Designing a nanobody against archease

How does a small binder settle on a surface that mixes oily side chains with charged ones? That is the problem posed by this site on the protein archease, where isoleucine, leucine and valine lie among aspartates, glutamates, lysines and an arginine. Covering nonpolar groups is generally favorable, but stripping water from a charge is costly unless a suitable partner takes its place.

The target sequence is: MTYKYLEHEADVGILAIGKTLEEAFSEGAKAMFNVMVDIEGVGAKKEVGIKCKAKDIPALFVEWLNELINKRDVEEMFFSEFKVSVKKNEGYELTGKAIGEKINLDIHQVKTEVKAATYSGLKFEEKNKKYYLQCVLDI

The starting nanobody is: QVQLQESGGGLVEAGGSLRLSCLGSGLDLSRFIVGWFRQAPGKEREFVASIQRTDGSTNYADSVKGRFTISRDNAKNTVYLQMSSLKPEDTAVYYCAGLSFSRGLVWGQGTQVTVSS

Structure prediction before any mutation:
Amino acid sequence: MTYKYLEHEADVGILAIGKTLEEAFSEGAKAMFNVMVDIEGVGAKKEVGIKCKAKDIPALFVEWLNELINKRDVEEMFFSEFKVSVKKNEGYELTGKAIGEKINLDIHQVKTEVKAATYSGLKFEEKNKKYYLQCVLDI
Amino acid sequence: QVQLQESGGGLVEAGGSLRLSCLGSGLDLSRFIVGWFRQAPGKEREFVASIQRTDGSTNYADSVKGRFTISRDNAKNTVYLQMSSLKPEDTAVYYCAGLSFSRGLVWGQGTQVTVSS
Repeated sequence: MTYKYLEHEADVGILAIGKTLEEAFSEGAKAMFNVMVDIEGVGAKKEVGIKCKAKDIPALFVEWLNELINKRDVEEMFFSEFKVSVKKNEGYELTGKAIGEKINLDIHQVKTEVKAATYSGLKFEEKNKKYYLQCVLDI
Repeated sequence: QVQLQESGGGLVEAGGSLRLSCLGSGLDLSRFIVGWFRQAPGKEREFVASIQRTDGSTNYADSVKGRFTISRDNAKNTVYLQMSSLKPEDTAVYYCAGLSFSRGLVWGQGTQVTVSS
């Protein structure tokens, strides 16, 4: 549905909002990449698979974002579109796709480096049939 | 203190050649996507060429394709821009830029290239 930036002193807080849990995860990823680059300038040309696990939803959100950072580094790509499926067993398992393209200094407007998604300010809330996820990004 | 240092600029006649160097001082350029940009008087800074970290693939602005070549020598921690068939419109300050995921985007101070007719 959407995302917002939260006020934080030296780092960046993000708030992701979705009508489904998966949509909130996707919006969180968009928020994070838009810190790093003008995401509107990132073409959706190549797909990269994502898998991660966590004990609960807030932790899964942090693991999701950090796995995307890892894939950015390994594939040398920025991502602009995201698909997420979350399955509950004893904990939670995420299977997803990140869609983007090779980093191109001609086209991509690079902004602020994101080193990690952190557990700082981590909050999950289900309210009024919407899902809210927030955390602080280490920049 | 400058972490990227350009050199090799100067005055050259049209049709001539120059090789610019970008040295990583205190930086391991093998961990960077490296690009060259230029800024002519009264104009915005524009992309010239880049070389990827992972596979060494290159990109060029249309205005320099076939005339300029970017290359990387990791043993010397240096990225080069070989410029050939220079034109007066290539006159600019040339900047090296590097992107790494630990430091973000880093810029050098620039080197002047002047092409006389």

All the structures and binding effects described here come from computer prediction, not from laboratory measurement. Residues are numbered sequentially along each chain, without an antibody numbering scheme.

In the starting model, the nanobody covers the target's nonpolar Ile103, Leu105 and Val110 with residues from its framework (Phe37 and Phe47) and from its first and third binding loops, CDR1 (Ile33) and CDR3 (Leu99 and its own Leu105). In CDR2, Gln52, Arg53 and Thr54 form hydrogen bonds around the target's Glu76. Each mutant is compared with the baseline, meaning the best design so far.

Mutant 1. Problem: What happens when F101K replaces an aromatic ring in CDR3 with lysine? Solution: The mutant is a poorer predicted binder, so the starting design remains the baseline. The binder's Phe101 rests against the target's Asp73, and lysine keeps that contact while adding a salt bridge. The contacts alone do not explain the loss, though an exposed charge pair may be worth less than the broad ring it replaces.

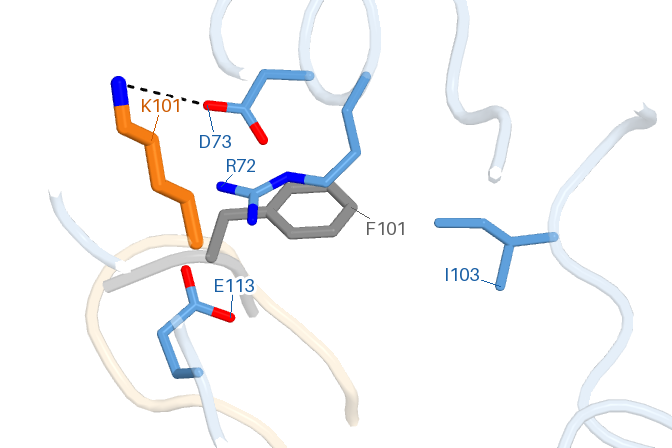
F101K, with the old side chain in gray, the new one in orange, and the target's Arg72, Asp73, Ile103 and Glu113 in blue. In every panel, a dashed line is a polar contact in that particular model; only those that persist from model to model count as bonds in the text.

Mutant 2. Problem: How does the nanobody respond to G35F, which gives a CDR1 glycine a large nonpolar side chain? Solution: It is predicted to bind far worse, and the mutation is dropped. The binder's Gly35 only grazes the target's Leu105. With phenylalanine, the complex cannot be modelled reliably, so there are no new contacts to interpret. The ring may simply have no room.

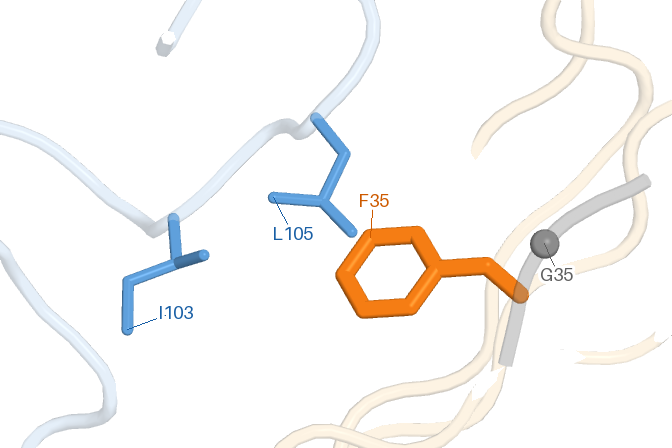
G35F beside the target's Ile103 and Leu105.

Mutant 3. Problem: What does removing a CDR3 side chain with S102G do? Solution: The mutation is expected to help, and it enters the baseline. The binder's Ser102 lies just within reach of the target's Glu113 and Lys115, whereas Gly102 forms a hydrogen bond to Glu113 through its backbone. Glycine can adopt backbone angles that strain other residues, which probably lets the loop turn toward this partner.

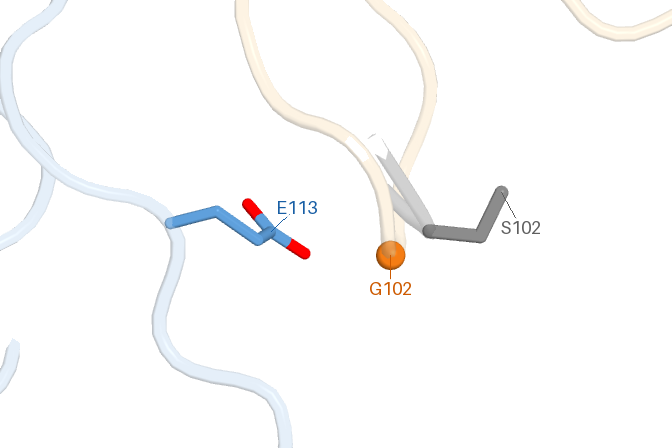
S102G with the target's Glu113.

Mutant 4. Problem: How does an aromatic ring fare at that same position, in G102F? Solution: This mutant is predicted to bind worse, so glycine stays. The backbone hydrogen bond to the target's Glu113 disappears, and the binder's Phe102 only brushes Glu113 and Lys115. These charged neighbors appear to offer a nonpolar ring little in return.

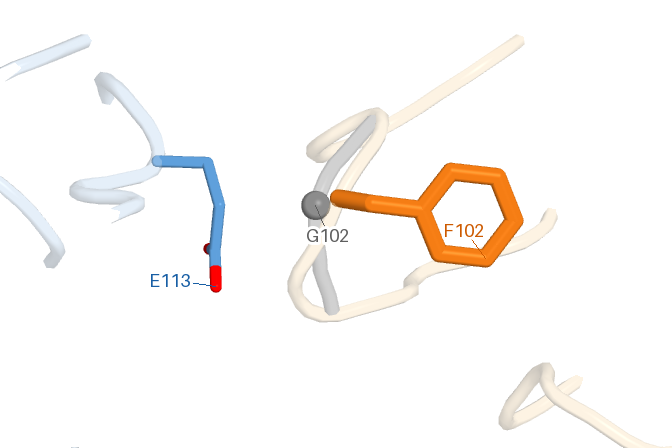
G102F near the target's Glu113.

Mutant 5. Problem: What follows when G104E adds a negative charge farther along CDR3? Solution: The change is predicted to be harmful and is not kept. Both glycine and glutamate make only marginal contact with the target's Glu113, so the contacts give no clear cause. Repulsion between the acids is possible, as is a loop shape that depends on glycine.

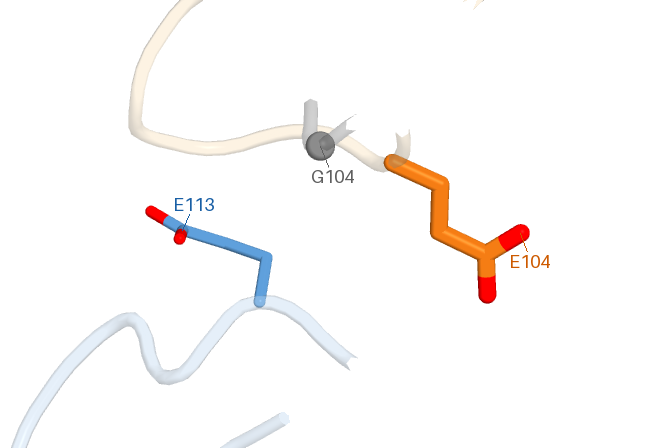
G104E alongside the target's Glu113.

Mutant 6. Problem: What is the effect of G102Y, which puts a ring bearing a hydroxyl into CDR3? Solution: It is expected to hurt, and the baseline stands. Like phenylalanine, tyrosine skims the target's Glu113 and Lys115 and gives up glycine's backbone hydrogen bond to Glu113. Its hydroxyl finds no replacement bond on the target.

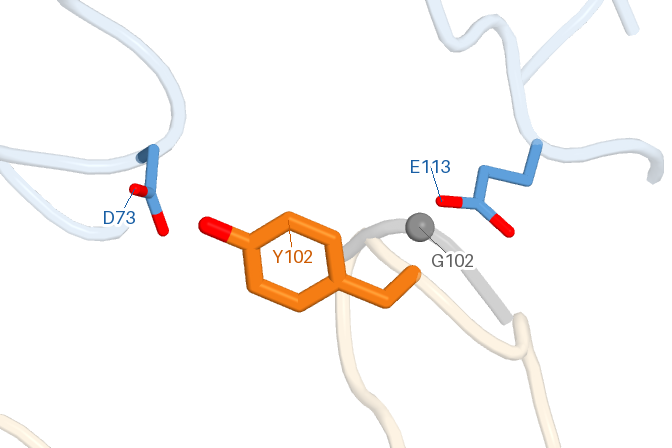
G102Y with the target's Asp73 and Glu113.

Mutant 7. Problem: How does the branched, aliphatic side chain of G102I compare with glycine? Solution: The result is a poorer predicted binder, and Gly102 is retained. Again the backbone bond gives way to glancing contact with the target's Glu113 and Lys115. Serine, phenylalanine, tyrosine and isoleucine all lack that bond, suggesting that backbone freedom matters more here than side-chain chemistry.

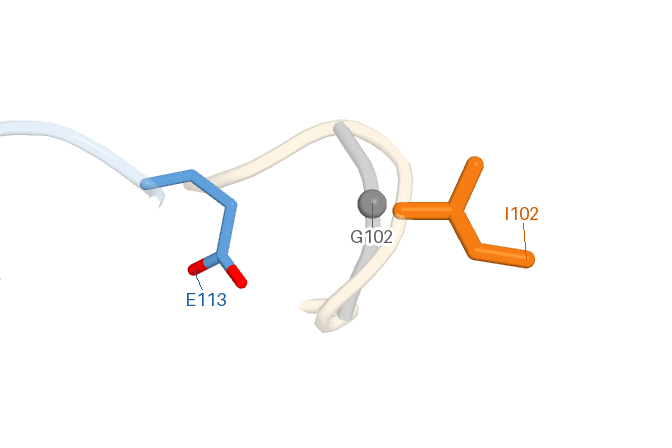
G102I next to the target's Glu113.

Mutant 8. Problem: What happens when R103N exchanges a positive CDR3 side chain for a shorter, neutral amide? Solution: The mutation is predicted to be harmless but no real improvement, so the baseline keeps arginine. Either residue makes only faint contact with the target's Glu113. The binder's Arg103 forms no salt bridge there, which may be why its charge is dispensable.

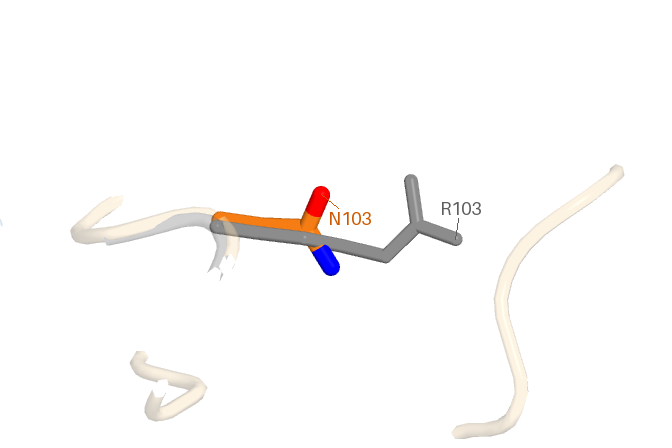
R103N, with no target residue close enough to be drawn.

Mutant 9. Problem: How does the baseline respond when F101R swaps its CDR3 phenylalanine for arginine? Solution: The mutant is a better predicted binder, and F101R joins S102G in the baseline. With Gly102 in place, the binder's Phe101 lies against the target's Arg72, Asp73, Glu76 and Ile103. Arg101 packs against Asp73 and forms a salt bridge with it, despite coming near the like charge of Arg72. Lysine also made that bridge yet fared worse, so charge alone is not the explanation. Arginine's flat guanidinium group may combine ring-like packing with charge pairing, although lysine was tested before S102G and the comparison is imperfect.

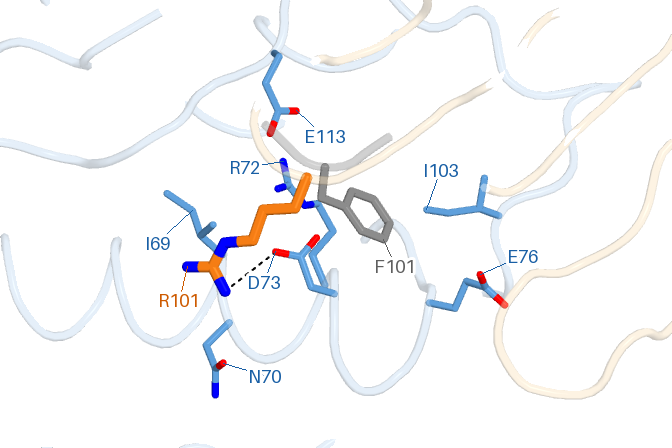
F101R among the target's Ile69, Asn70, Arg72, Asp73, Glu76, Ile103 and Glu113.

Mutant 10. Problem: What comes of L99I, which replaces a CDR3 leucine with its isomer? Solution: The mutant is predicted to bind far worse, so leucine stays. The binder's Leu99 nestles against the target's Ile103 and Val110, but isoleucine holds on to Val110 alone. Moving the branch closer to the backbone seems to spoil the fit, even though size and oiliness hardly change.

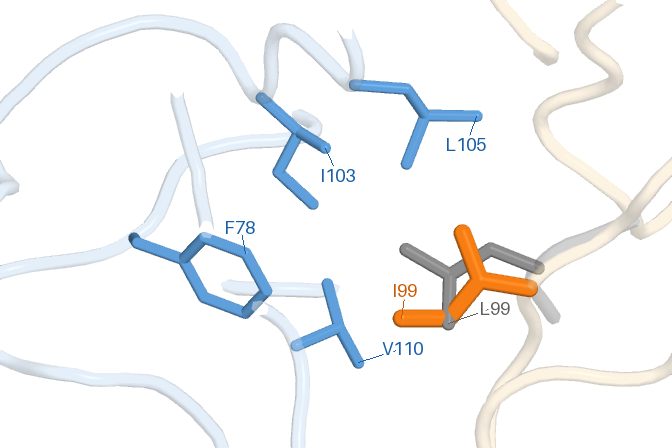
L99I with the target's Phe78, Ile103, Leu105 and Val110.

Mutant 11. Problem: What does trimming a CDR2 amide to a methyl group with N59A do? Solution: It is expected to hurt and is left out. The binder's Asn59 lightly touches the target's Asn104, while alanine has no consistent target contact. Elsewhere, the binder's Arg53 gains packing against the target's Glu76. These small changes do not readily account for the decline.

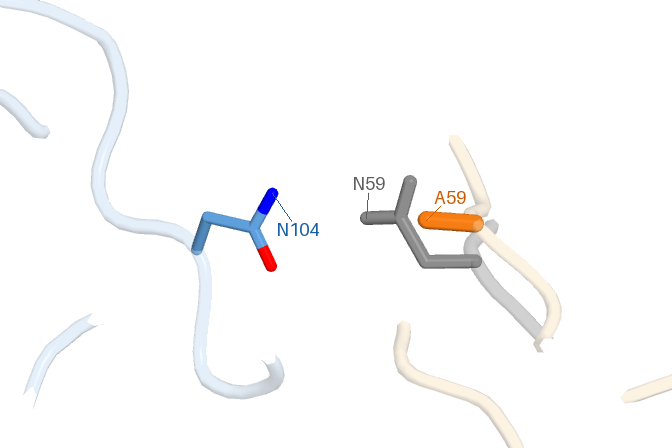
N59A near the target's Asn104.

Mutant 12. Problem: How does R53S, which shortens a CDR2 arginine to serine, affect the design? Solution: This is a poorer predicted binder, so arginine remains. The binder's Arg53 forms a salt bridge with the target's Glu76 and a hydrogen bond to the backbone of Asp73. Serine loses these, although it keeps the backbone bond to Glu76 and adds a side-chain bond. The binder's Gln52 also loses its packing on Glu76 and its bond to the target's Ile103 backbone. The weakened network apparently outweighs any relief from the binder's Arg101 no longer sitting near the target's Arg72.

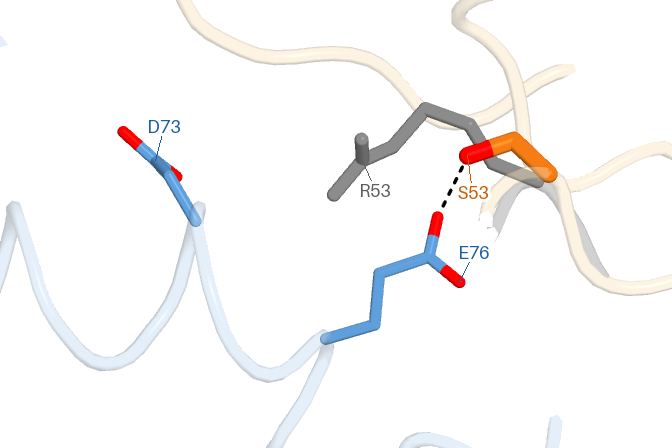
R53S beside the target's Asp73 and Glu76.

Mutant 13. Problem: What happens when S100D turns a CDR3 serine into an acid? Solution: The mutation is predicted to be very harmful and is discarded. Serine and aspartate alike scarcely reach the target's Glu113, and the binder's Arg53 gains packing on the target's Glu76, so the contacts leave the large penalty unexplained. A bigger, charged group might disturb the loop or repel Glu113.

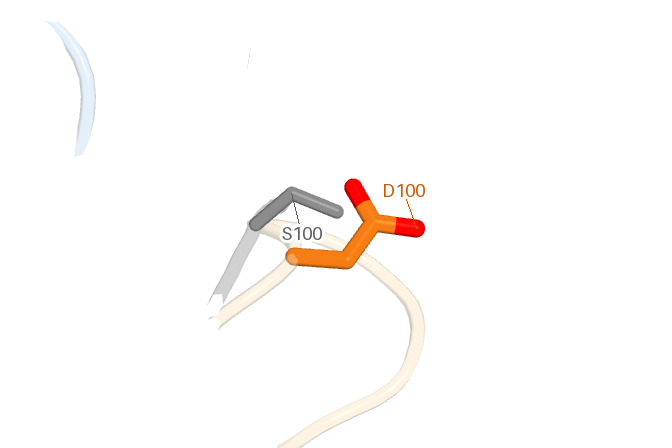
S100D, with no target residue near enough to appear.

Mutant 14. Problem: How does a large neutral ring fare at the same spot, in S100Y? Solution: It makes a far poorer predicted binder, and the baseline is unchanged. Tyrosine loses serine's light touch on the target's Glu113 and finds no stable partner, and the nanobody shifts position. The binder's Arg103 now packs on the target's Glu113, pairs with Asp73 and approaches the positive Arg72. Meanwhile, the target's Glu76 loses its packing with the binder's Ile33 and Gln52, and its hydrogen bond to Gln52. Bulk here seems to force a less favorable arrangement.

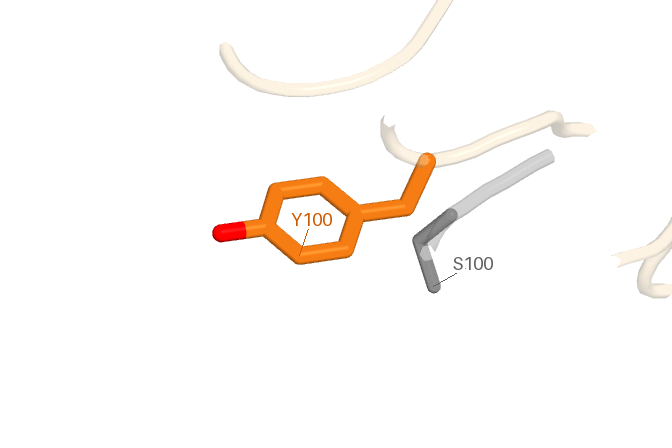
S100Y, with no target residue within drawing distance.

Mutant 15. Problem: What is the result of placing a carboxylate in CDR2 with S50D? Solution: The mutant is predicted to bind worse and is set aside. Where the binder's Ser50 hardly meets the target's Leu105, aspartate packs against it and hydrogen bonds to its backbone. The binder's Arg53 also gains packing on the target's Glu76, but neighboring Gln52 loses its packing and hydrogen bond there. That loss, or the cost of burying a charge beside leucine, may exceed the gains.

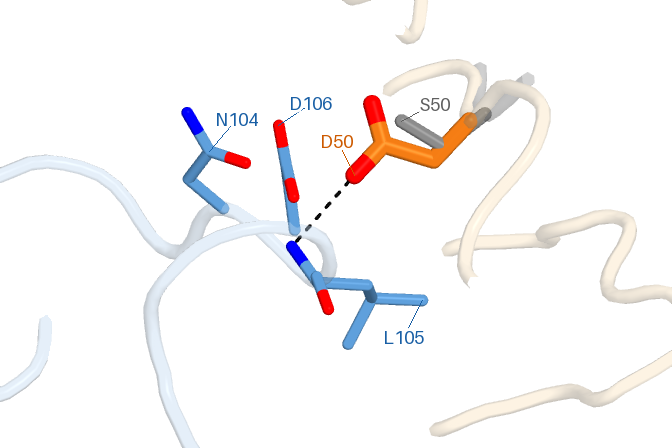
S50D with the target's Asn104, Leu105 and Asp106.

Mutant 16. Problem: How does CDR3 respond to the imidazole ring introduced by G104H? Solution: The mutation is expected to hurt badly, so glycine is kept. Histidine turns a marginal contact with the target's Glu113 into packing and a hydrogen bond. The binder's Arg103 and Arg53 gain packing on the target's Glu113 and Glu76, respectively, and its Arg101 trades an approach to the charge of the target's Arg72 for a backbone bond to that residue. However, the binder's Gln52 loses its hydrogen bond and packing with Glu76. Since glutamate also hurt here, the loop may need glycine's flexibility more than extra contacts.

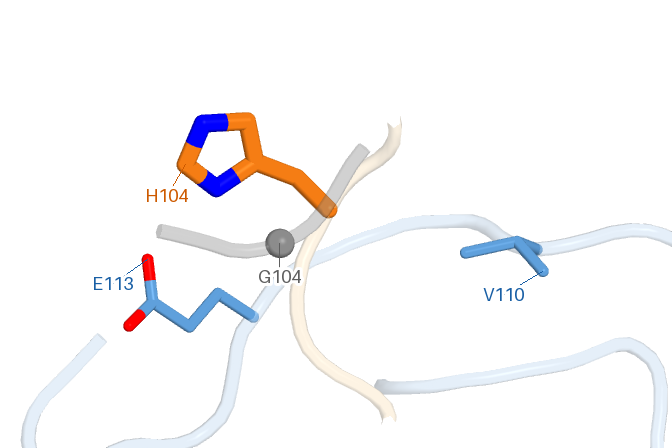
G104H near the target's Val110 and Glu113.

Mutant 17. Problem: What happens when S100G removes the side chain of a CDR3 serine? Solution: The mutation is predicted to be helpful and becomes part of the baseline. Glycine, like serine, only grazes the target's Glu113, so no new contact explains the gain. Given the heavy penalties for aspartate and tyrosine, a plausible reading is that this position favors minimal bulk or a freer backbone.

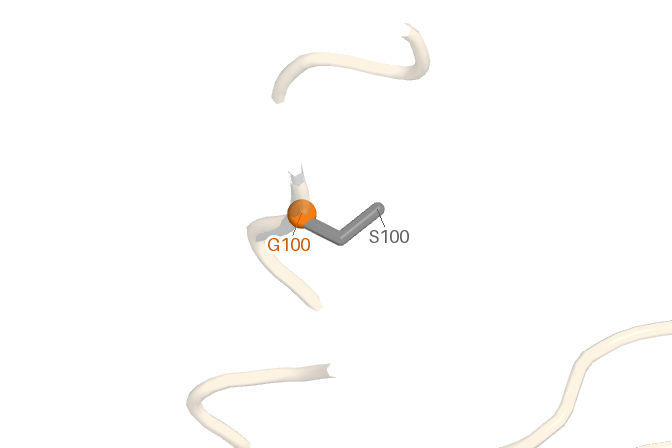
S100G, with no target residue close enough to show.

The best design overall carries S100G, F101R and S102G, all in CDR3. It is predicted to bind far better than the starting nanobody, and its interface is modelled with confidence.

Its sequence is: QVQLQESGGGLVEAGGSLRLSCLGSGLDLSRFIVGWFRQAPGKEREFVASIQRTDGSTNYADSVKGRFTISRDNAKNTVYLQMSSLKPEDTAVYYCAGLGRGRGLVWGQGTQVTVSS

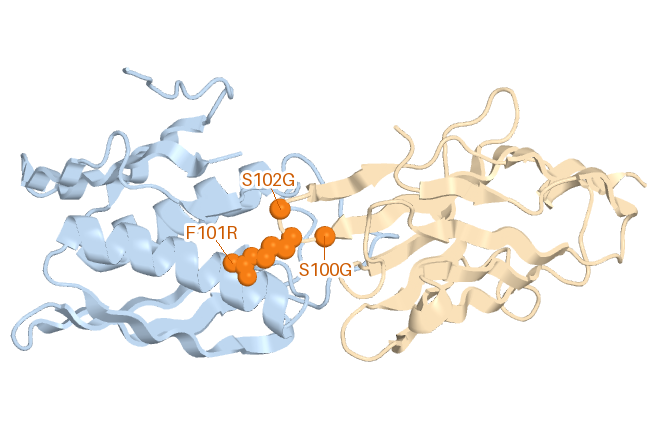
The whole final complex, with the target in pale blue, the binder in pale orange and the side chains that differ from the start as orange spheres.

So what does archease want from a binder? The predictions favor a closely fitted nonpolar cover for the target's Ile103, Leu105 and Val110. The binder's Ile33, Phe37, Phe47, Leu99 and Leu105 supply it, although among these only position 99 was varied, and there leucine is strongly preferred to isoleucine. They also favor a polar network around the target's acids: the binder's Gln52, Arg53 and Thr54 at Glu76, and an arginine at binder position 101 to pair with Asp73.

In the nanobody's CDR3, the models prefer glycine at positions 100, 102 and 104, with the Gly102 backbone bonding to the target's Glu113, while binder position 103 accepts arginine or asparagine. They disfavor bulk at binder positions 35, 100, 102 and 104, acids at 50, 100 and 104, and trimming Arg53 or Asn59. New contacts are no guarantee of better predicted binding, and every mutant that loosens the hold of the binder's Gln52 on the target's Glu76 fares worse, whatever it gains elsewhere.